Interviewer: The target is a DUF7736 domain-containing protein from Alphaproteobacteria: MDRLTTEQAAIIGAFTGIACGPFSDIHKLAEQRLGRPIWTHEFAIEGVIVQLREAVREDFLAICATPAPEGDGA

The starting nanobody, numbered sequentially along its chain, is: EVQLVESGGGLVQPGGSLRLSCAASGYILSTGATGWYRQAPGKGREFVAAIEPDGDTEYADSVKGRFTISRDNSKNTVYLQMNSLRAEDTAVYYCAALDYKRFGSTYWGQGTQVTVSS

Computed backbone of the complex, before any changes:
């Protein structure tokens, strides 16, 4: 069974607010995408969650399962 | 169910000290960040201090050198030692716990009133 890559797990966590990998990966991603140092406490009331969700929305939407080998070849 | 219960608030003179406690149940505080926030009447809630699982701390500039956050993992409790209190420290103080697994939903206590009368 294929596991998520570290980057995919961080993107999913950042968008959903539910970590499927270490929070430190999500924190690092947040600093990269928002372009500034971010203290963990900012996730509580600052708008960081909203900003982060928007910053990773397209990456999250692009995460797909590997297509089944069905298809137009039949 | 997660509960955070603050205590230790009260009335104190300027220059005095108070120690706030935040006891948690249903959640182990050392697995995420825990902090103190305060809200004065008519204002938004502002950050005061936070402690991370590894013990790193952060303080708002307005309280640096006067307030100290700490954690007792055996009691699952976070403290805020407030020294050299000033009238502008008057507020309801809230404990907040950021669960790194569910960081989209922060846990909050009910608040404890701190009043510094001059």
């Amino acid at each position: 069974m294929d596991r998520l890559t570290t980057e995919q797990a961080a993107i999913i966590g950042a968008f959903t607010g539910i970590a499927c990998g270490p929070f430190s990966d999500i924190h690092k991603l947040a600093e990269q995408r928002l372009g500034r140092p971010i203290w963990t406490h900012e996730f509580a009331i600052e708008g960081v969650i909203v900003q982060l969700r928007e910053a990773v929305r397209e990456d999250f939407l692009a995460i797909c399962a590997t297509p089944a080998p069905e298809g137009d070849g039949a | 169910e997660v509960q955070l219960v603050e205590s230790g608030g009260g009335l104190v003179q300027p220059g005095g000290s108070l120690r706030l406690s935040c006891a948690a149940s249903g959640y182990i505080l050392s697995t995420g960040a825990t902090g103190w926030y305060r809200q004065a009447p008519g204002k938004g809630r502002e950050f005061v201090a936070a402690i991370e699982p590894d013990g790193d701390t952060e303080y708002a500039d307005s309280v640096k050198g006067r307030f100290t956050i700490s954690r007792d993992n055996s009691k699952n409790t976070v403290y805020l030692q407030m020294n050299s209190l000033r009238a502008e420290d008057t507020a309801v103080y809230y404990c907040a716990a950021l669960d790194y697994k569910r960081f989209g939903s922060t846990y909050w206590g009910q608040g404890t009133q701190v009043t510094v009368s001059s």

Designer: All structures and binding effects here are computed estimates, untested by experiment.

Interviewer: The first trial changes the binder's T to I at position 57, in CDR2, and Y to L at position 100, in CDR3. T57 has no stable contact, while Y100 rests on target F23 and T40. Assume both are introduced. Is binding predicted to drop?

Designer: No, it's predicted to rise, and this becomes the template for further mutations. L100 keeps target F23, I57 grazes target W39, and binder E52 gains a hydrogen bond to the target's T40 backbone. The smaller leucine may let neighbouring loops settle, though either mutation could be responsible.

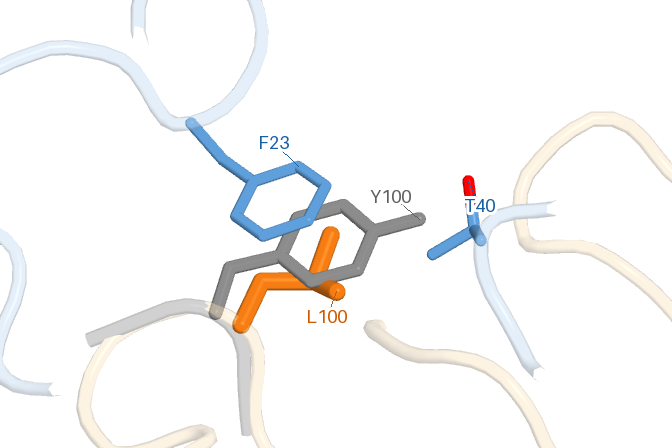
Y to L at position 100 beside target F23 and T40, with the old side chain gray, the new orange and target residues blue. In every panel, a dashed line is a polar contact in that particular model; the text counts only contacts that most of the models share.

Interviewer: In CDR3, L98 touches target T40, F43 and A44, and K101 shares a backbone hydrogen bond with target A19. Give a verdict on L to F at position 98 with K to Y at position 101: tighter, looser or the same?

Designer: Far looser, by prediction. No reliable bound arrangement emerges, so crowding by the rings is only a guess.

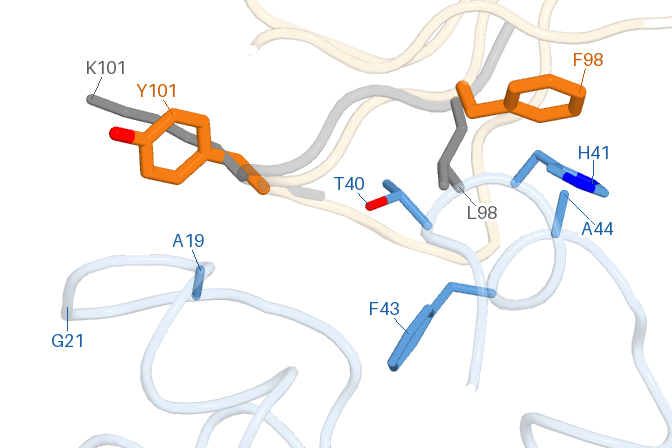
L to F at position 98 and K to Y at position 101, near target A19, T40 and F43.

Interviewer: Next come G to D at position 32 and A to Q at position 33, in CDR1, plus K to M at position 101. G32 has no regular partner, A33 touches target T40 and H41, and K101 has its backbone bond. Do you estimate that these strengthen, weaken or preserve binding?

Designer: They strengthen it greatly, by this estimate, giving a new template. Q33 hydrogen-bonds to target T40, while M101 keeps the backbone bond and lies against target A19 and F23. The polar bond and nonpolar packing plausibly both help. D32 makes no lasting contact.

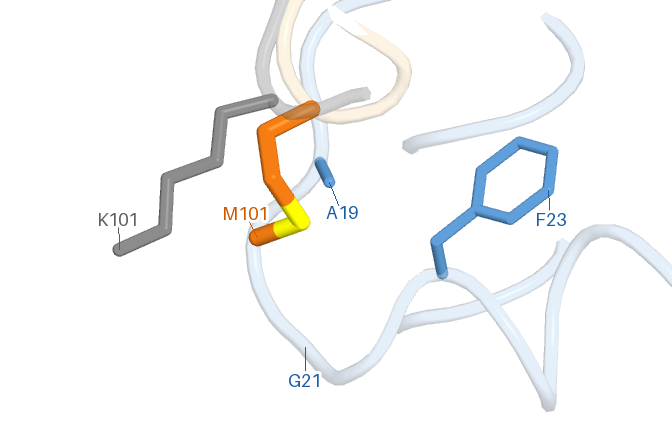
K to M at position 101, near target A19, G21 and F23.

Interviewer: Q33 now holds target T40 and H41, and CDR3's R102 grazes target G17. How would you characterise the impact of Q to I at position 33 with R to G at position 102?

Designer: The modelled bound state is strongly destabilised. Isoleucine cannot make glutamine's hydrogen bond and only brushes target T40. Glycine may also slacken the loop.

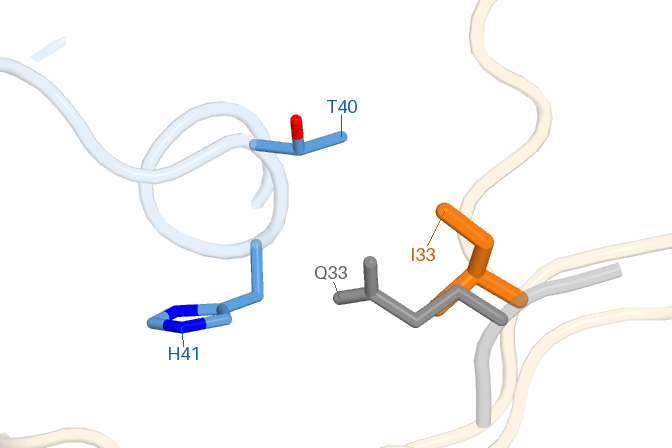
Q to I at position 33, near target T40 and H41.

Interviewer: L100 touches target F23 and T40, and M101 target A19 and F23. Tag L to I at position 100 with M to F at position 101: better, worse or tie?

Designer: Predicted far worse. I100 loses target T40, F101 loses target F23, and binder Q33's hydrogen bond disappears. Both replacements are hydrophobic, so shape seems to matter.

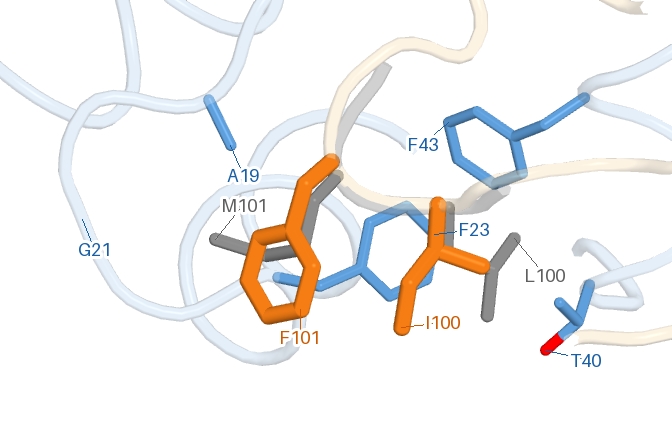
L to I at position 100 and M to F at position 101, near target A19, F23 and T40.

Interviewer: Assume Q to E at position 33 and I to T at position 57. Q33 bonds to target T40, and I57 now has no steady partner. Is binding predicted to drop?

Designer: Yes, it's predicted to drop. E33 still touches target H41 but loses the bond. This site may prefer a neutral amide, though position 57 could contribute.

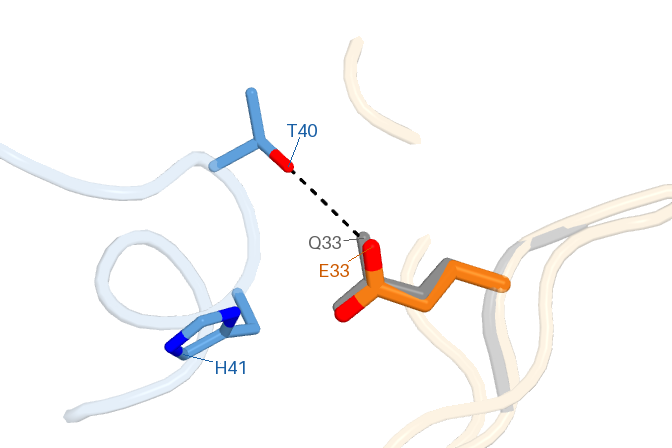
Q to E at position 33, near target T40 and H41.

Interviewer: Take L to T at position 100, R to F at position 102 and T to P at position 106, all in CDR3. L100 meets target F23 and T40, R102 grazes target G17, and T106 skims target F43 and A44. Tighter, looser or the same?

Designer: Much looser, as modelled. F102 reaches target I18 and P106 sits on target A44, but T100 loses target T40 and binder Q33's bond goes. The new contacts apparently cannot compensate.

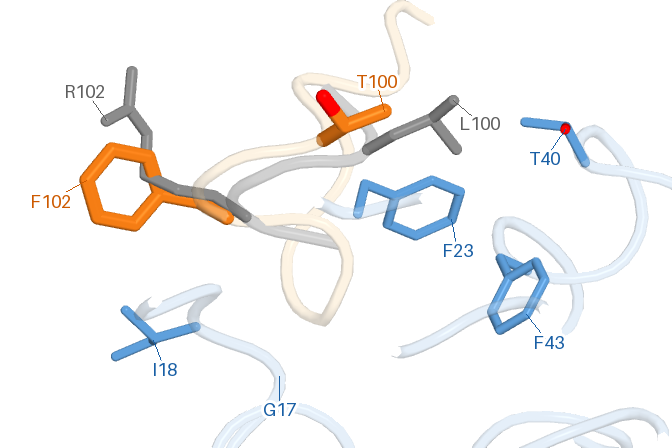
L to T at position 100 and R to F at position 102, near target I18, F23 and T40.

Interviewer: In CDR2, E52 only brushes target T40, and P53 has no stable contact. What is your best estimate for E to K at position 52 with P to K at position 53?

Designer: They strengthen binding, by this estimate, and both join the template. The contacts are essentially unchanged and don't explain the gain.

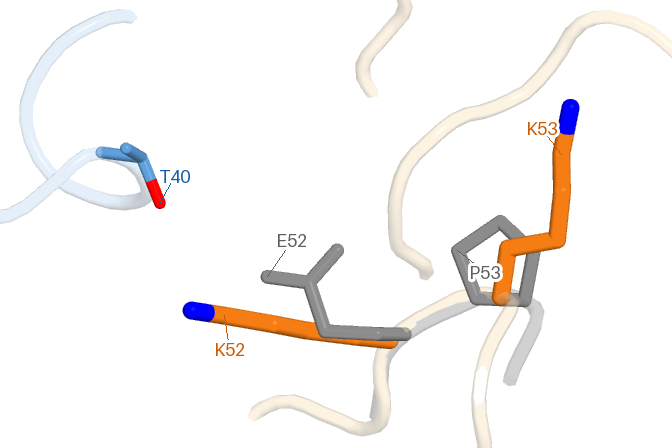
E to K at position 52 and P to K at position 53, near target T40.

Interviewer: Q33 bonds to target T40, CDR2's E58 lies on target W39 and H41, and L98 on target H41, F43 and A44. How would you characterise Q to S at position 33, E to S at position 58 and L to Y at position 98?

Designer: The predicted bound state is greatly destabilised, with no dependable placement. The serines may be too short, or the tyrosine too bulky.

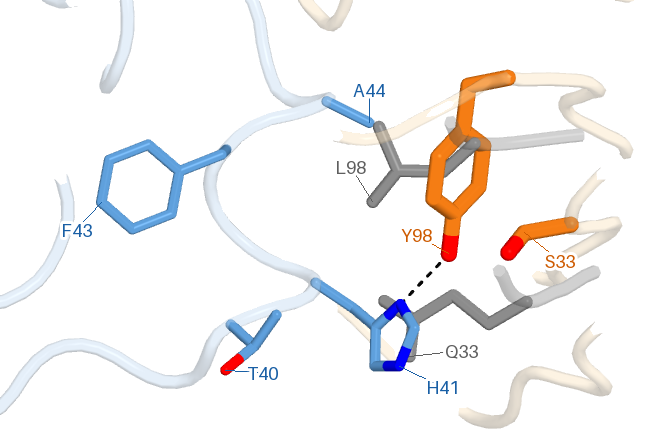
Q to S at position 33 and L to Y at position 98, near target T40, H41 and F43.

Interviewer: Tag E to R at position 58 with L to F at position 100, replacing the partners of target W39 and H41, and of target F23 and T40, respectively. Better, worse or tie?

Designer: Far worse, by prediction. R58 loses target H41. F100 keeps leucine's contacts, but binder M101 comes off target F23, perhaps displaced by the ring.

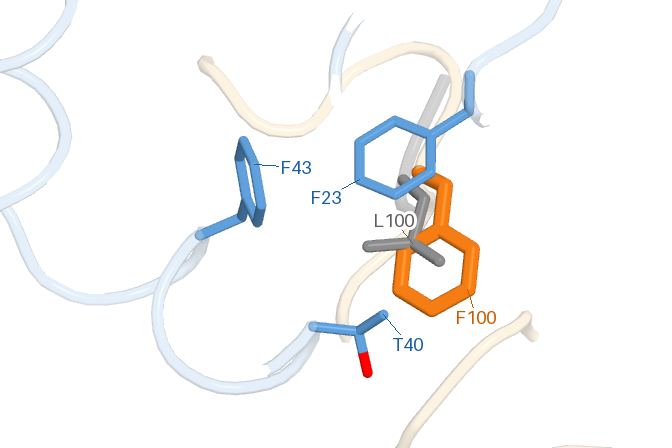
L to F at position 100, near target F23, T40 and F43.

Interviewer: CDR3's F103 nestles among target A14, G17, F23, I26, F43 and I49, while L98 covers target H41, F43 and A44. Assume L to E at position 98 and F to W at position 103. Is binding predicted to drop?

Designer: Yes, it's predicted to drop sharply. W103 gains target L52 and a hydrogen bond to the target's G13 backbone, but loses target I26. E98 keeps only target A44, and its charge probably suits this largely nonpolar patch poorly.

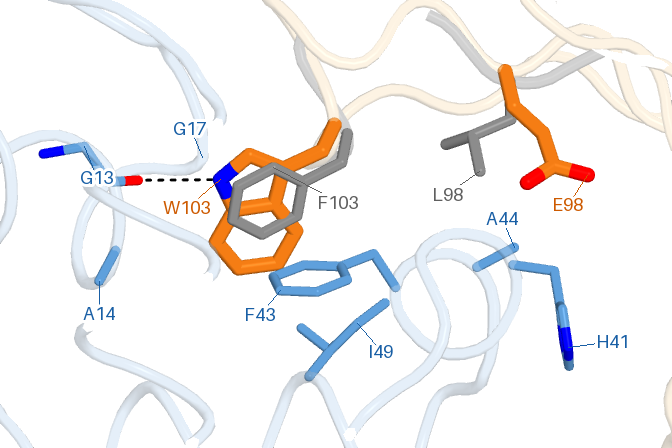
L to E at position 98 and F to W at position 103, near target G13, F43 and A44.

Interviewer: With L100 on target F23 and T40, and F103 in that pocket, what's your verdict on L to V at position 100 plus F to L at position 103?

Designer: Far looser, as computed. V100 loses target T40, L103 loses target A14 and I26, and binder Q33's bond goes. The smaller side chains probably underfill their sites.

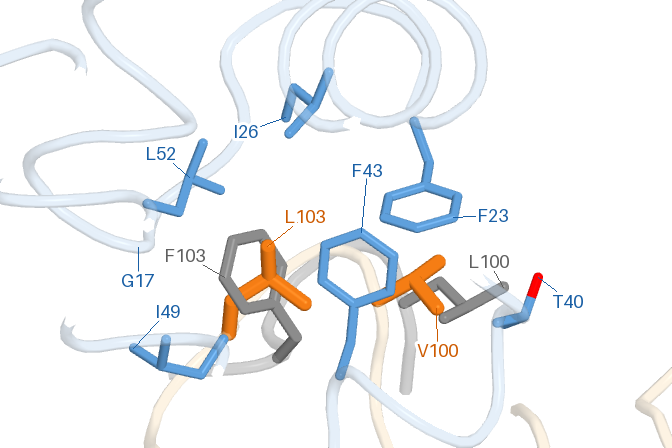
L to V at position 100 and F to L at position 103, near target F23, I26 and T40.

Interviewer: E58 spans target W39 and H41, and L100 target F23 and T40. Would E to D at position 58 with L to W at position 100 strengthen, weaken or preserve binding?

Designer: Weaken it, by this estimate. D58 only skims target W39, probably lacking reach. W100 keeps leucine's partners, but binder M101 loses target F23, as it does beside F100.

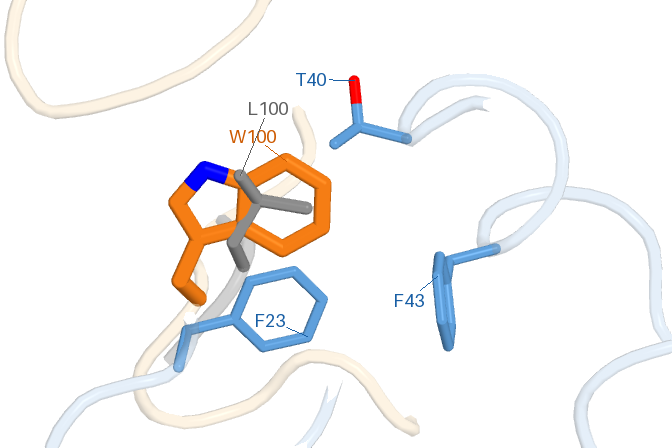
L to W at position 100, near target F23, T40 and F43.

Interviewer: The leucines at 98 and 100 cover the patch around target F43 and F23, and CDR3's G104 bonds to target G17, backbone to backbone. How would you characterise L to P at position 98, L to I at position 100 and G to Y at position 104?

Designer: The modelled bound state is severely destabilised, and its geometry is uncertain. Adding proline or replacing glycine could distort the loop.

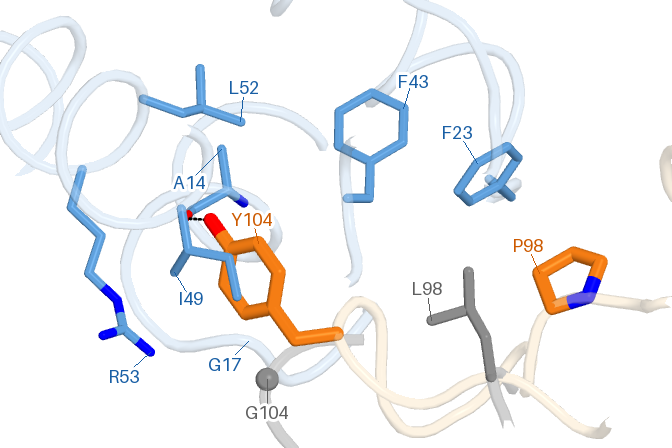
L to P at position 98 and G to Y at position 104, near target G17, F43 and I49.

Interviewer: Q33 bonds to target T40, F103 fills the pocket, and T106 skims target F43 and A44. Which tag fits Q to G at position 33, F to S at position 103 and T to D at position 106?

Designer: Predicted far worse, without a convincing complex. Removing both the amide and the ring probably takes away important anchors.

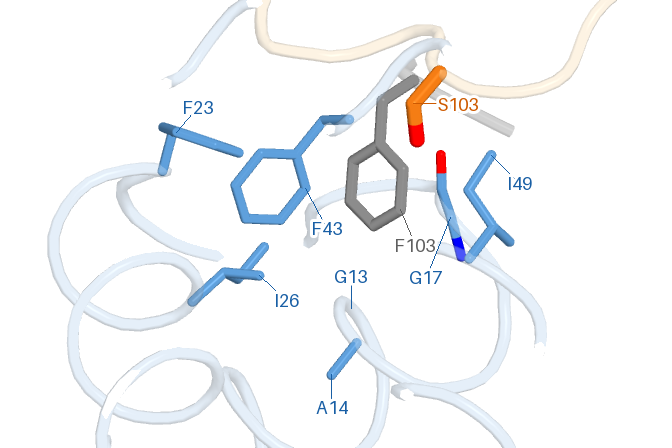
F to S at position 103, overlaid on the template's pose near target F23, I26 and F43.

Interviewer: Assume L to D at position 100, which touches target F23 and T40, and G to V at position 104, which bonds to target G17. Is binding predicted to drop?

Designer: Yes, it's predicted to drop steeply, leaving no trustworthy contacts to read. Aspartate may be costly beside a nonpolar ring, and valine may restrict the backbone.

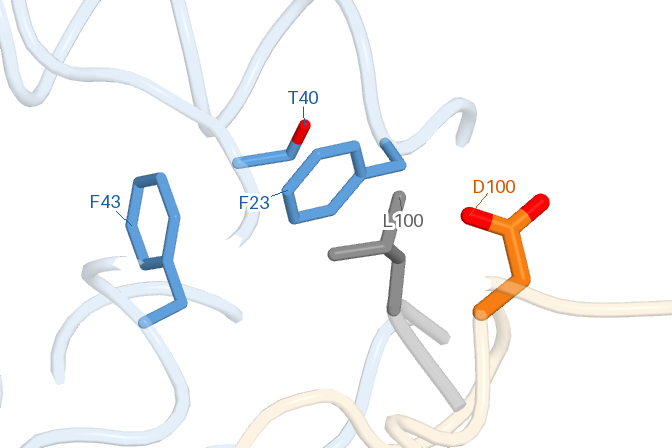
L to D at position 100, near target F23, T40 and F43.

Interviewer: L100 and F103 both lean on target F23. Give a verdict on L to I at position 100 with F to M at position 103.

Designer: Much looser, by prediction, and the binder cannot be placed reliably. Hydrophobic character alone appears insufficient.

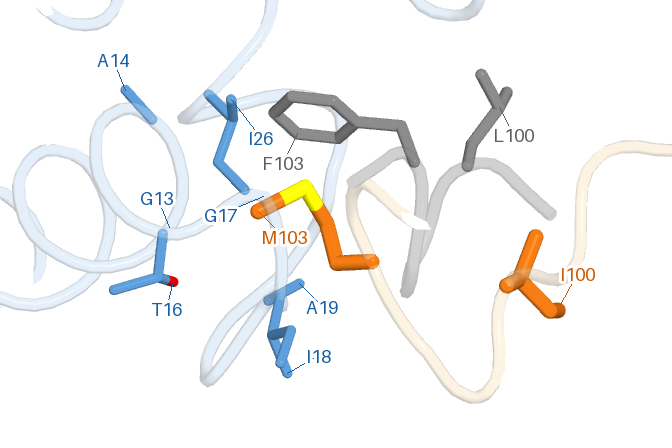
L to I at position 100 and F to M at position 103, overlaid on the template's pose near target A14, G17 and I26.

Interviewer: What is your estimate for E to D at position 58, the partner of target W39 and H41, with F to I at position 103, in the pocket?

Designer: They weaken binding, by this estimate. D58 only grazes target H41, I103 misses target A14 and I26, and binder G104 loses its backbone bond. Both replacements may be too short.

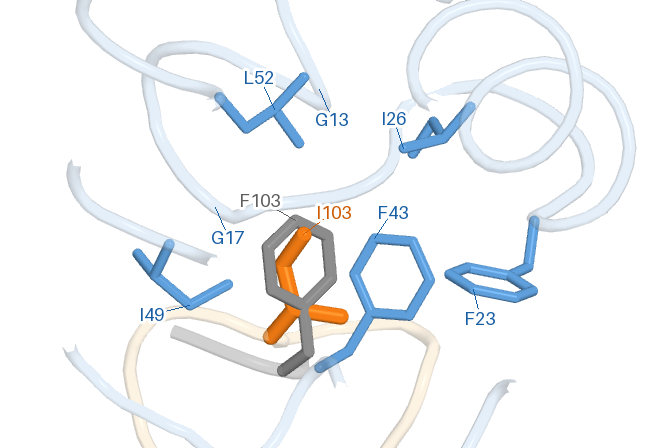
F to I at position 103, near target G17, F23, I26 and F43.

Interviewer: K52 brushes target T40, and M101 rests on target A19 and F23. How would you characterise K to E at position 52 with M to K at position 101?

Designer: The predicted bound state is destabilised. E52 has no lasting contact, and K101 keeps only its backbone bond. That suggests methionine's packing matters, without isolating it.

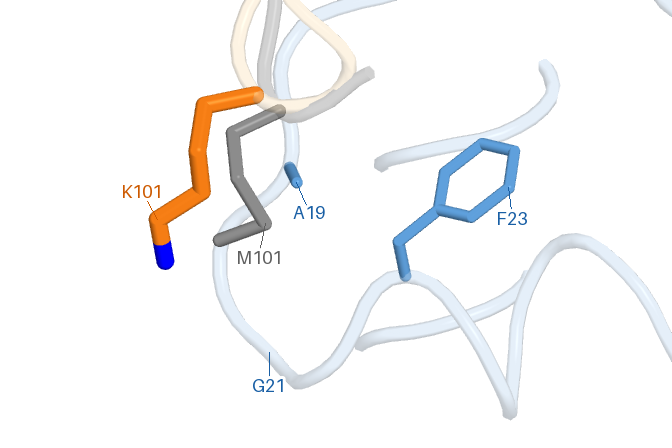
M to K at position 101, near target A19, G21 and F23.

Interviewer: Which design is best overall?

Designer: The template from trial eight, predicted to be far better than the start. It carries D32, Q33, K52, K53, I57, L100 and M101: EVQLVESGGGLVQPGGSLRLSCAASGYILSTDQTGWYRQAPGKGREFVAAIKKDGDIEYADSVKGRFTISRDNSKNTVYLQMNSLRAEDTAVYYCAALDLMRFGSTYWGQGTQVTVSS

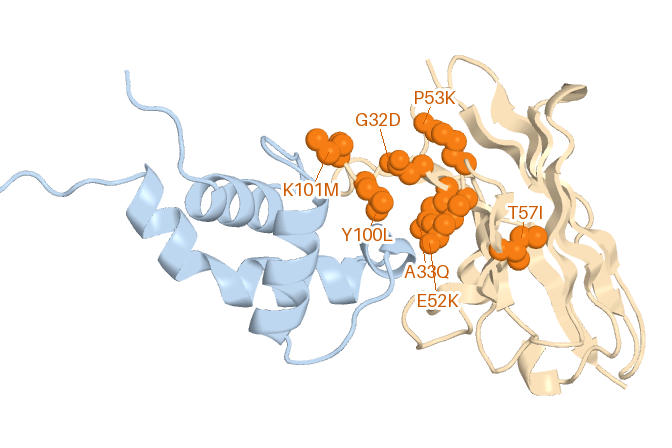
The final complex, with the target pale blue, the binder pale orange and side chains that differ from the start as orange spheres.

Interviewer: What does this target want from a binder?

Designer: The predictions favor a closely fitted, hydrophobic CDR3. That means phenylalanine at 103 in the pocket lined by target F23, I26, F43 and I49, leucines at 98 and 100, and methionine at 101. Glycine suits 104, and the backbones of 101, 103 and 104 secure the loop to target A19 and G17.

Around it, they favor glutamine at 33 to hydrogen-bond with target T40, and glutamate at 58 to reach target W39 and H41. The binder's framework aromatics Y37, F47 and W108, never varied here, cover target H41, A44 and I45.

Because the mutations come in groups, these individual preferences are inferences. The predictions argue against rings, proline or negative charge at 98, against rings, beta-branching or negative charge at 100, and against replacing Q33, E58, F103 or G104.